# Nanobody mutants against a Sulfobacillus antibiotic biosynthesis monooxygenase

Target sequence: MVVLTAHYVTRPEDTDAILTDLATMTELVRMHEPGCAEYRVLRRVDQPHELLLYEAYQDQAALEAHSATAYFQEIVLGRIVPRLISRERTLWTVAGDPV

Starting nanobody, numbered sequentially along the chain: QVQLQESGGGLVQAGGSLRLSCAVSGITSSDYHVYWYRQAPGKQRELVAIILSSGGAFYADSAKGRFTISRDNTKNTVYLQMDNLKPEDTAVYYCNARYAAQKYWGQGTQVTVSS

A model of the two together, with the target as the first chain:
């Protein structure tokens, strides 16, 4: 299991449009990516222009397949990322899982 | 204020074609995505196709190769061309627009494919 977190800082005027695009991403991931176990978009309670994406992939190949999709390139890279103030991604493994 | 109106449904024989329309009114921007869903009796509503504001189109596996989603921004209308229709395509088809973090639904149009 490979876990990715993506922290997005948005301008407040862009947050709703970015959330709309992320909802589209969520539907496309569910439709096309059986290797993605979780795809969750979280909104920070006290800073509602900050978003956290929690993404769980079965393995590294599933993560790479996600990044290679046409819709990731169009929606995330083409529409969302250019509007972000910042984007920070971190990879994780599940603590305590067997080797 | 925002309204979606589906049209173009009907009865068709298997192997036939239909073109559905979704007319969008009350949005002052072209920056919205449109979804086509369908719901057969006794089944959950399922996503069929998505068209982004840019015109990028994506399909469920059941629709690939048979259905084509398109948009005409001058008419504020989205189309779903359905070819080689099968009895399992029988459903109410709904368009959905997502704009300014809100969801807008049409009333649906019935598609019935007879054998």
């Amino acid at each position: 299991m490979v876990v990715l977190t993506a922290h997005y800082v948005t301008r407040p005027e862009d947050t709703d449009a970015i959330l709309t695009d992320l909802a589209t991403m969520t539907e496309l991931v569910r439709m096309h990516e059986p290797g993605c176990a979780e795809y969750r978009v979280l909104r920070r309670v006290d800073q509602p222009h900050e978003l956290l994406l929690y993404e769980a992939y079965q393995d590294q190949a599933a993560l790479e397949a996600h990044s290679a999709t046409a819709y990731f390139q169009e929606i995330v890279l083409g529409r969302i990322v250019p509007r972000l103030i910042s984007r920070e991604r971190t990879l994780w493994t599940v603590a305590g899982d067997p080797v | 204020q925002v309204q979606l109106q589906e049209s173009g449904g009907g009865l068709v024989q298997a192997g036939g074609s239909l073109r559905l329309s979704c007319a969008v009114s009350g949005i002052t921007s072209s920056d919205y995505h449109v979804y086509w869903y369908r719901q057969a009796p006794g089944k959950q509503r399922e996503l069929v196709a998505i068209i982004l504001s840019s015109g990028g189109a994506f399909y469920a596996d059941s629709a690939k190769g048979r259905f084509t989603i398109s948009r005409d921004n001058t008419k504020n209308t989205v189309y779903l061309q359905m070819d080689n229709l099968k009895p399992e395509d029988t459903a109410v088809y709904y368009c959905n627009a997502r704009y300014a973090a809100q969801k807008y639904w049409g009333q649906g149009t019935q598609v019935t494919v007879s054998s």

All structures and effects described here came from comparing computed models of the complex, and none was measured.

## Y35H

The Y35H mutant, in CDR1, had predicted binding on par with that of the starting design. Tyrosine had rested against the target's T24 and hydrogen-bonded to it. Histidine did both and extended them to target E27, which also gained a hydrogen bond from binder Y37 and a salt bridge from binder R98. A smaller polar ring apparently served equally well, and the starting design remained the current lead.

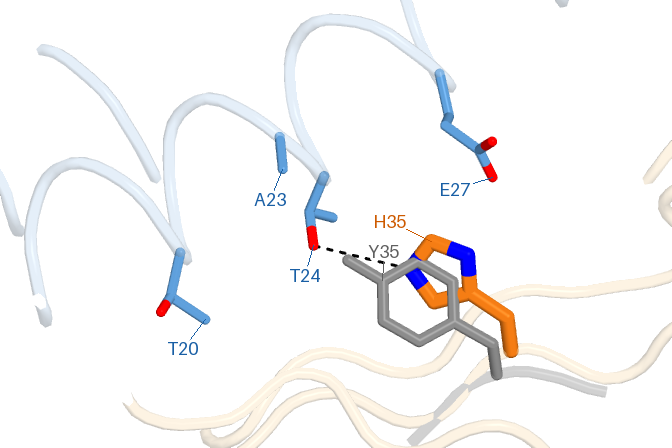
Y35H beside target T20, A23, T24 and E27, with the old side chain gray, the new one orange and target residues blue. Dashes in these pictures mark polar contacts in a single prediction; the text goes by what most predictions agree on, which may be fewer bonds.

## Y59F

Where Y59F was made in CDR2, predicted affinity was essentially preserved. This residue hydrogen-bonded to the target's H32 through its backbone, so removing the hydroxyl left that link intact. Binder R98 again formed a salt bridge with target E27, without a clear benefit. The mutation was not kept.

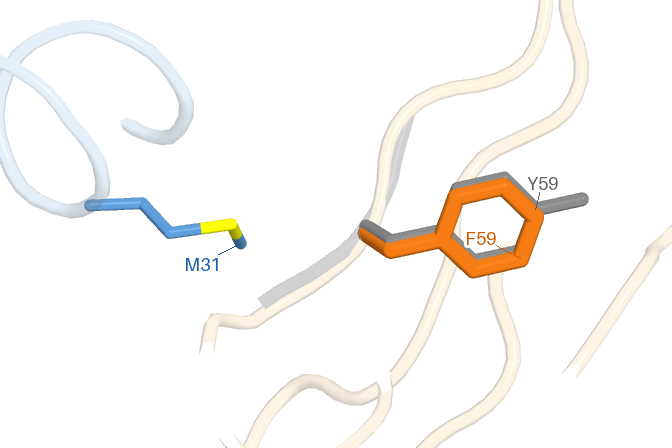
Y59F shown with target M31.

## S54N

S54N, also in CDR2, seemed to help binding in the prediction. Serine's hydrogen bond to target E74 disappeared, and asparagine only grazed E74 and R79. The gains lay elsewhere: binder Y35 added a hydrogen bond to the backbone of target T24, and binder F58 settled against E74. The benefit may therefore have come from a subtle reseating of the nanobody. This mutant became the current lead.

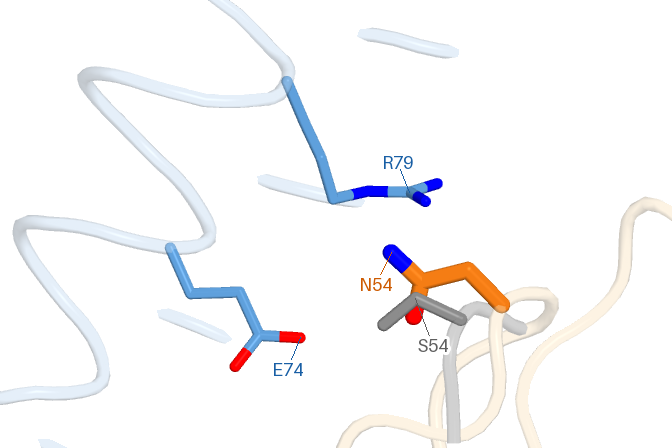
S54N next to target E74 and R79.

## S53F

For the S53F mutant, predicted binding was far weaker than that of the current lead. This CDR2 serine had only brushed target R79, yet with phenylalanine the nanobody could not be placed reliably. There may have been too little room for a large ring, though no trustworthy contacts were available to confirm this. Serine stayed.

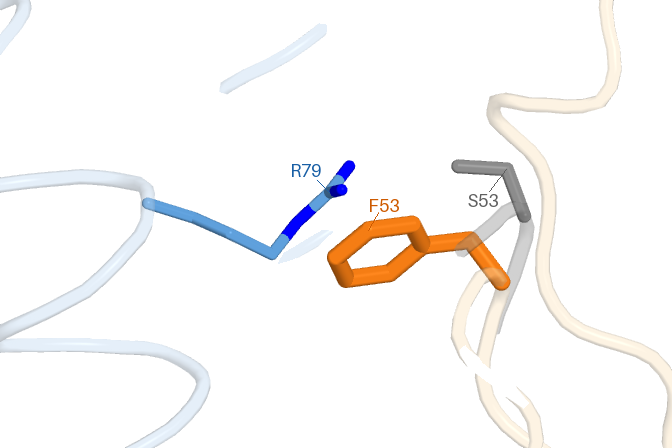
S53F near target R79.

## A101K

With A101K in CDR3, modelled affinity fell sharply. Alanine had lain against target D16 and made a backbone hydrogen bond to T20. Lysine still touched D16, but lost the T20 bond and brought its positive charge close to target R43. Binder Y35 also lost its bond to the T24 backbone. Repulsion plausibly contributed, despite the acidic D16 nearby, and the mutation was dropped.

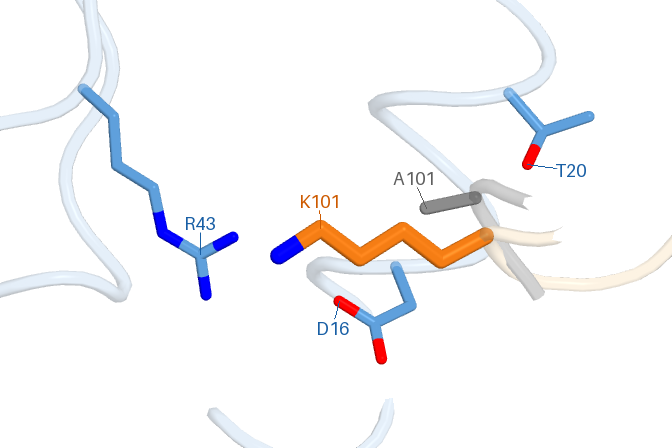
A101K among target D16, T20 and R43.

## F58Y/R98W

F58Y/R98W appeared to hurt predicted binding. In CDR2, F58 had nestled against target L28, Y71 and E74; tyrosine kept the first two and hydrogen-bonded to E74 instead. In CDR3, tryptophan leaned on target T20 and A23, which arginine had scarcely reached. Binder H33 gained contact with target T24 while binder I50 lost it, and binder N54 bonded to E74. The added contacts did not pay off, and neither mutation could be blamed alone. Both were discarded.

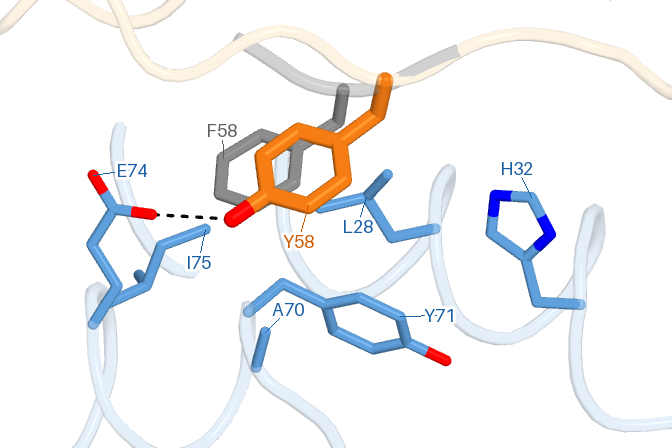
F58Y with target L28, H32, A70, Y71, E74 and I75.

## F58H

F58H alone gave weaker predicted binding than the current lead. Like tyrosine, histidine kept contact with target L28 and Y71 and hydrogen-bonded to E74. Meanwhile, binder L47 came away from target E27, and binder Y59 lost its backbone bond to H32. Both polar rings had now appeared in weaker mutants, suggesting that this largely hydrophobic patch preferred a plain phenyl ring. F58 was retained.

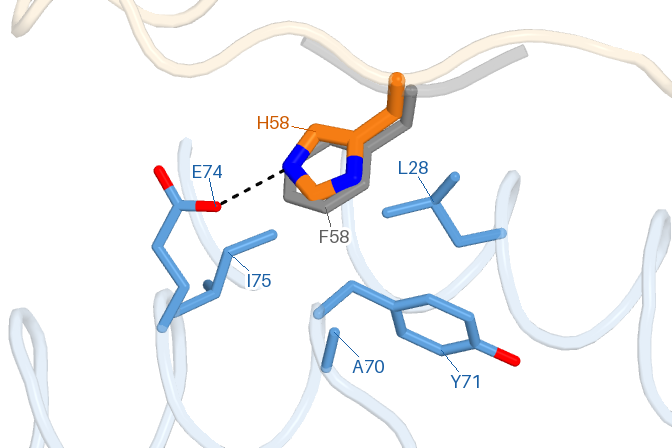
F58H surrounded by target L28, A70, Y71, E74 and I75.

## Y59M/Y99R

Where Y59M/Y99R was introduced, computed affinity dropped steeply. Methionine at CDR2 position 59 lost the backbone hydrogen bond to target H32, while CDR3 position 99 merely skimmed target T20 both before and after. The contacts with target D16 and T20 passed from binder A101 to A100, hinting at a shift in CDR3. Since phenylalanine had been tolerated at 59, an aromatic ring may have supported the backbone there, but Y99R could also have caused the loss. Neither was kept.

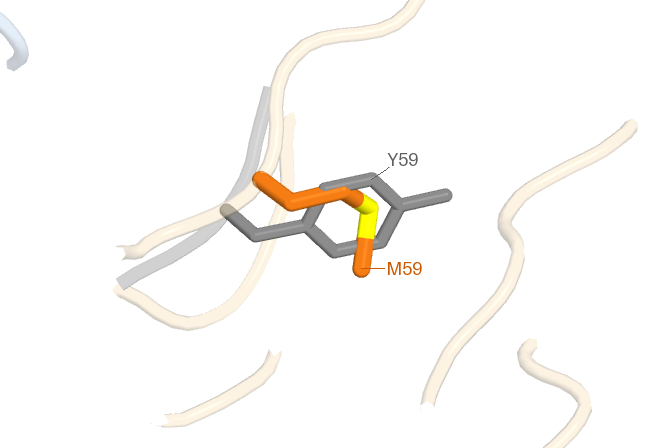
Y59M, with no target residue close enough to be drawn.

## L52Y

L52Y looked very damaging to predicted binding. The CDR2 leucine had fitted against target E74 and I75, whereas the tyrosine mutant yielded no dependable model of the complex. A longer, rigid side chain probably could not fit where leucine met the helix. The current lead was unchanged.

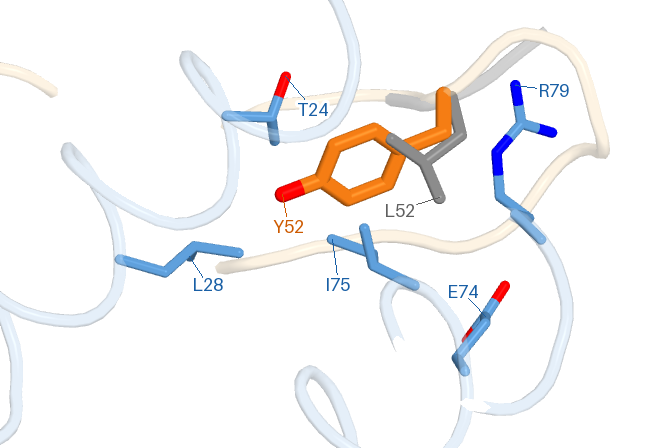
L52Y laid onto the earlier design's pose, with target T24, L28, E74, I75 and R79.

## I50D

The I50D mutant was predicted to bind far more weakly than the current lead. Isoleucine, in CDR2, had covered target T24 and L28, and with aspartate no convincing binding arrangement emerged. The likely cause was the loss of hydrophobic contact, together with the cost of burying a charge beside a leucine. Isoleucine stayed.

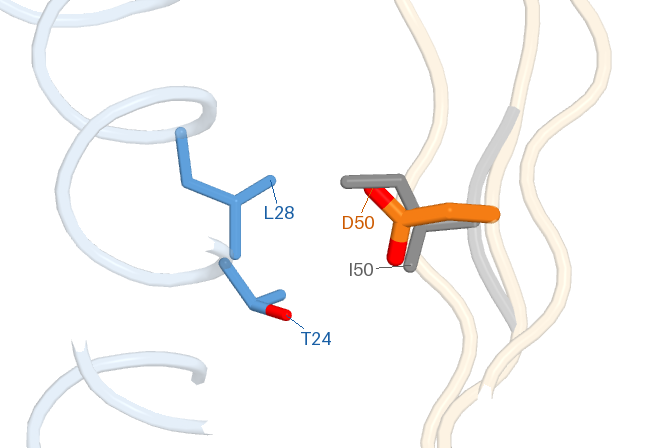
I50D laid onto the earlier design's pose, facing target T24 and L28.

## G56V

With G56V in CDR2, predicted affinity climbed. Glycine had hardly reached target E74, but valine sat against it. Binder N54 also gained a hydrogen bond to E74, while binder L52 gave up its contact with that residue. Glutamate has a nonpolar stem beneath its charged tip, and a compact hydrophobic side chain may have suited that surface. The mutation joined S54N in the current lead.

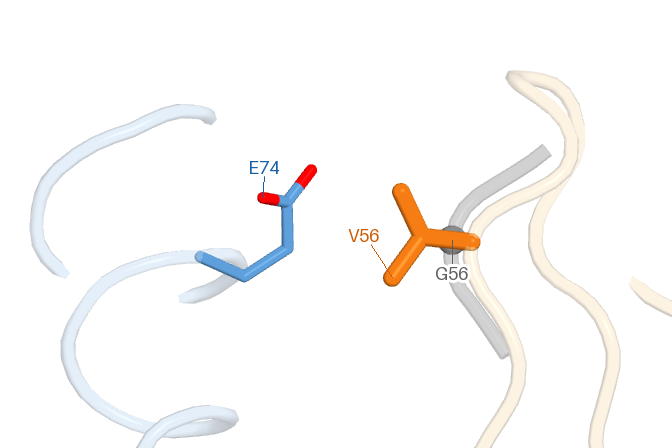
G56V beside target E74.

## D31M/A101V

D31M/A101V seemed to improve binding in the model, although both positions lost direct contacts. In CDR1, binder D31 gave up its salt bridge with target R79, and the methionine only brushed T20. In CDR3, valine lost alanine's contacts with target D16 and T20 and just grazed L19.

Elsewhere, binder H33 closed on target T20, L52 on T24 and F58 on I75, while binder N54 lost its bond to E74. A closer overall fit may have outweighed the losses, but the credit could not be divided between the mutations. Both entered the current lead.

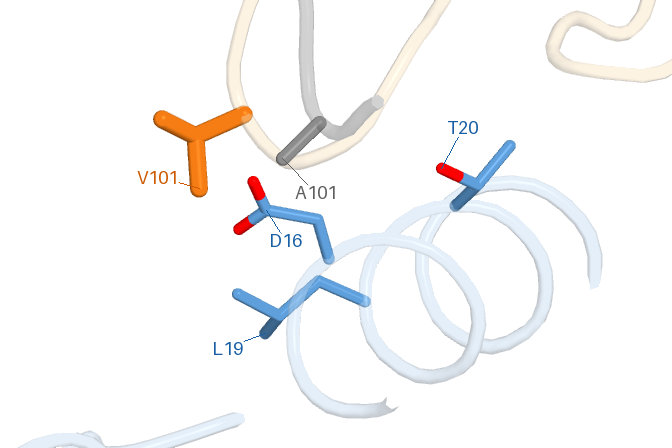
A101V near target D16, L19 and T20.

## Y35M

For Y35M, predicted binding was much weaker than that of the current lead. Methionine still lay against target T24 and E27, but could not replace tyrosine's hydrogen bonds to the side chain and backbone of T24. Binder F58 also left target I75, and binder Y99 left D16. New contacts from binder H33 to T24 and Y37 to E27 did not compensate. Given the earlier tolerance of histidine, hydrogen bonding seemed important here, and tyrosine stayed.

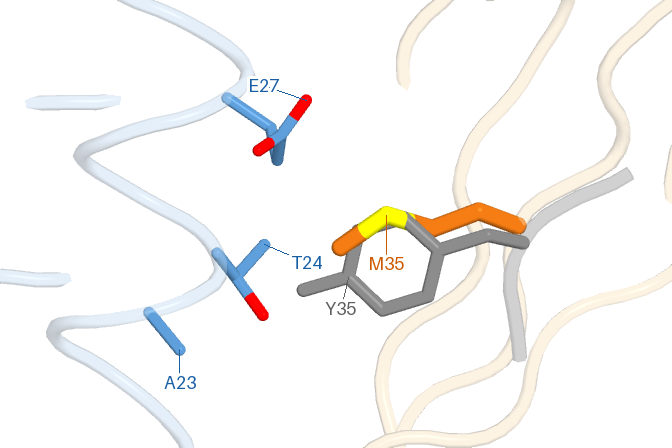
Y35M with target A23, T24 and E27.

## N54Q/V56Y

Where N54Q/V56Y was made, modelled affinity slipped a long way. Glutamine reached target R79 with a hydrogen bond, and tyrosine touched E74 as valine had. However, binder F58 lost contact with target E74, framework A60 with target M31, and binder R98 with E27. The larger CDR2 side chains may have nudged the nanobody out of position, though their separate effects were unknown. The pair was discarded.

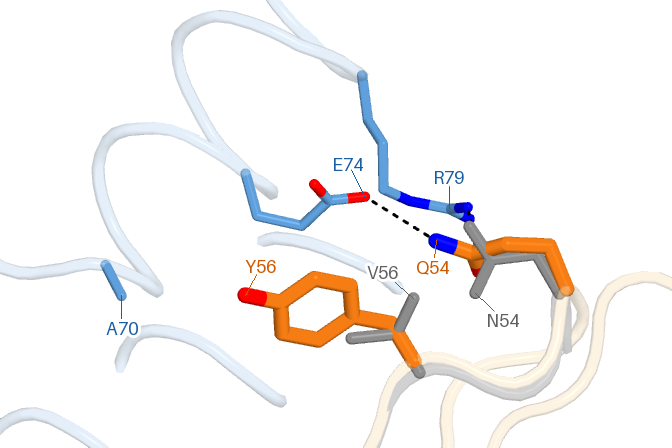
N54Q and V56Y beside target A70, E74 and R79.

## N54D

N54D appeared binding-neutral in the prediction. Aspartate formed a salt bridge with target R79, which asparagine had only skimmed, and binder L52 moved from target I75 toward R79. The ion pair may have been offset by that lost hydrophobic contact, or by the acidic E74 nearby. The current lead kept asparagine.

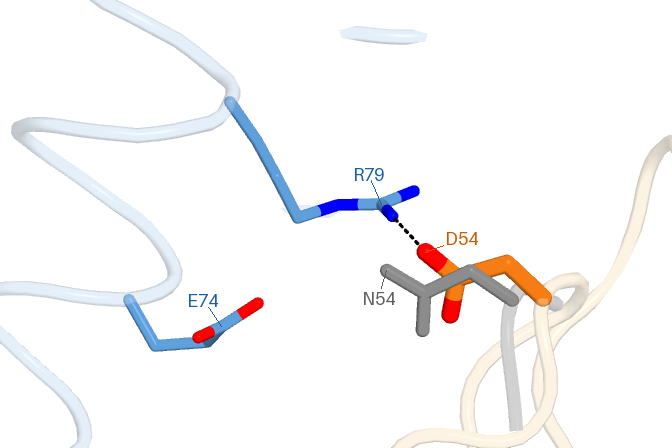
N54D with target E74 and R79.

## Y35F

The Y35F mutant had weaker predicted binding than the current lead. Phenylalanine preserved the ring's contact with target T24 and E27 but lost the hydrogen bonds to T24. Binder Y37 bonded to E27, and binder A60 came away from target M31. Because only the hydroxyl had been removed, this was the clearest evidence that it contributed. The milder loss than with methionine suggested that the ring helped too. Y35 was retained.

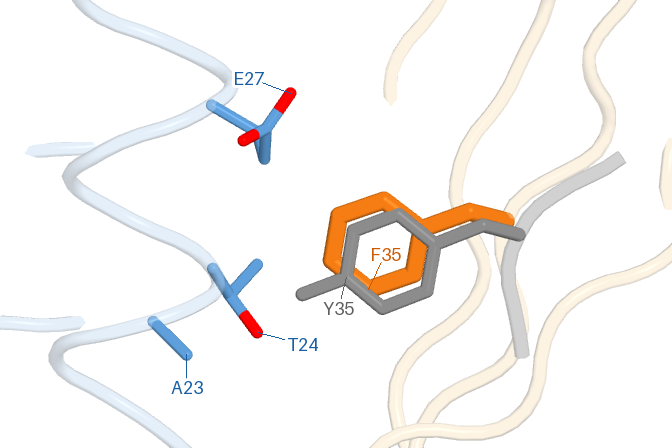
Y35F against target A23, T24 and E27.

## Y35W/F58L

With Y35W/F58L, predicted affinity fell heavily. Tryptophan touched target T24 and E27 without hydrogen-bonding to T24. Leucine scarcely reached target L28 and Y71, where phenylalanine had spanned those residues along with E74 and I75. Binder I50 and L52 both left T24, and L52 also left I75. New hydrogen bonds from binder S53 and N54 to target R79 did not rescue the mutant. Either mutation could have loosened the central contacts, and neither was kept.

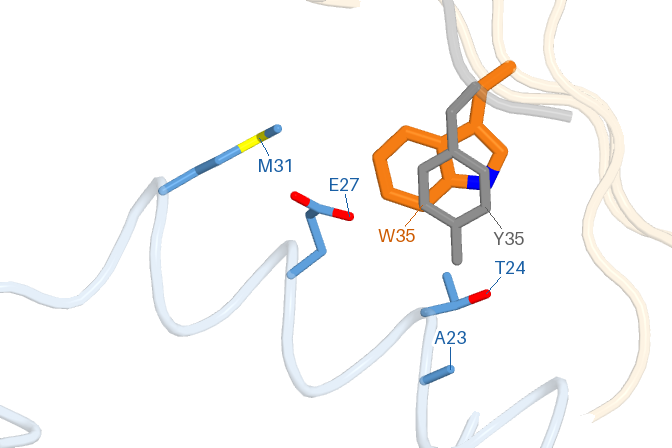
Y35W with target A23, T24, E27 and M31.

## L52Y on the updated lead

L52Y again seemed to hurt predicted binding severely. Leucine by now bridged target T24 and I75, and tyrosine once more left the complex without a reliable placement. The same result in both backgrounds supported the inference that this site could not accommodate a bulky, polar ring. Leucine stayed.

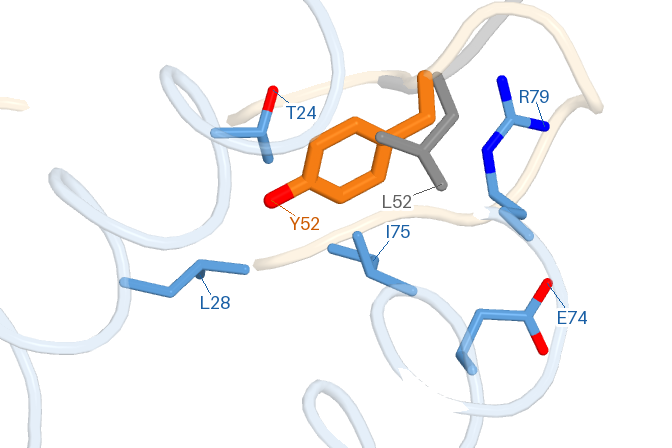
L52Y laid onto the earlier design's pose, among target T24, L28, E74, I75 and R79.

## The final design

The best design carried D31M/S54N/G56V/A101V. It was predicted to bind far better than the starting nanobody, and its interface was modelled with confidence.

Final sequence: QVQLQESGGGLVQAGGSLRLSCAVSGITSSMYHVYWYRQAPGKQRELVAIILSNGVAFYADSAKGRFTISRDNTKNTVYLQMDNLKPEDTAVYYCNARYAVQKYWGQGTQVTVSS

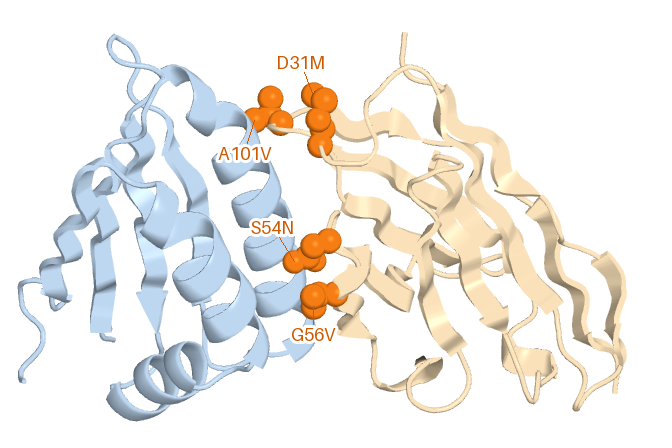
The final complex, with the target pale blue, the binder pale orange and the side chains that differ from the start as orange spheres.

## What the predictions favored

The predictions favored a close, largely hydrophobic fit against the target's helices at T24, L28, Y71, E74 and I75. On the binder, this meant aliphatic I50 and L52, a plain aromatic ring at 58, and a compact valine at 56. Position 35 wanted a ring able to hydrogen-bond to target T24, with tyrosine retained and histidine comparable in the starting background. At 54, asparagine was favored over serine, and aspartate did about as well.

Around this center, binder H33 bonded to target D21, framework L47 and A60 touched target M31, and binder R98 paired with E27. Binder Y99 and A100 held the edge at target D16 and T20. These contacts were present in the final model, but none was tested by mutating that residue alone. Methionine at binder position 31 and valine at 101 were favored only as a pair.

The models argued against large rings at binder positions 52 and 53, a negative charge at 50, lysine at 101, polar rings at 58, and enlarging 54 and 56 together. New hydrogen bonds or salt bridges to target E74 and R79 were no guarantee of better predicted binding, and did not make up for loosening the central fit or losing the hydrogen bonds to T24.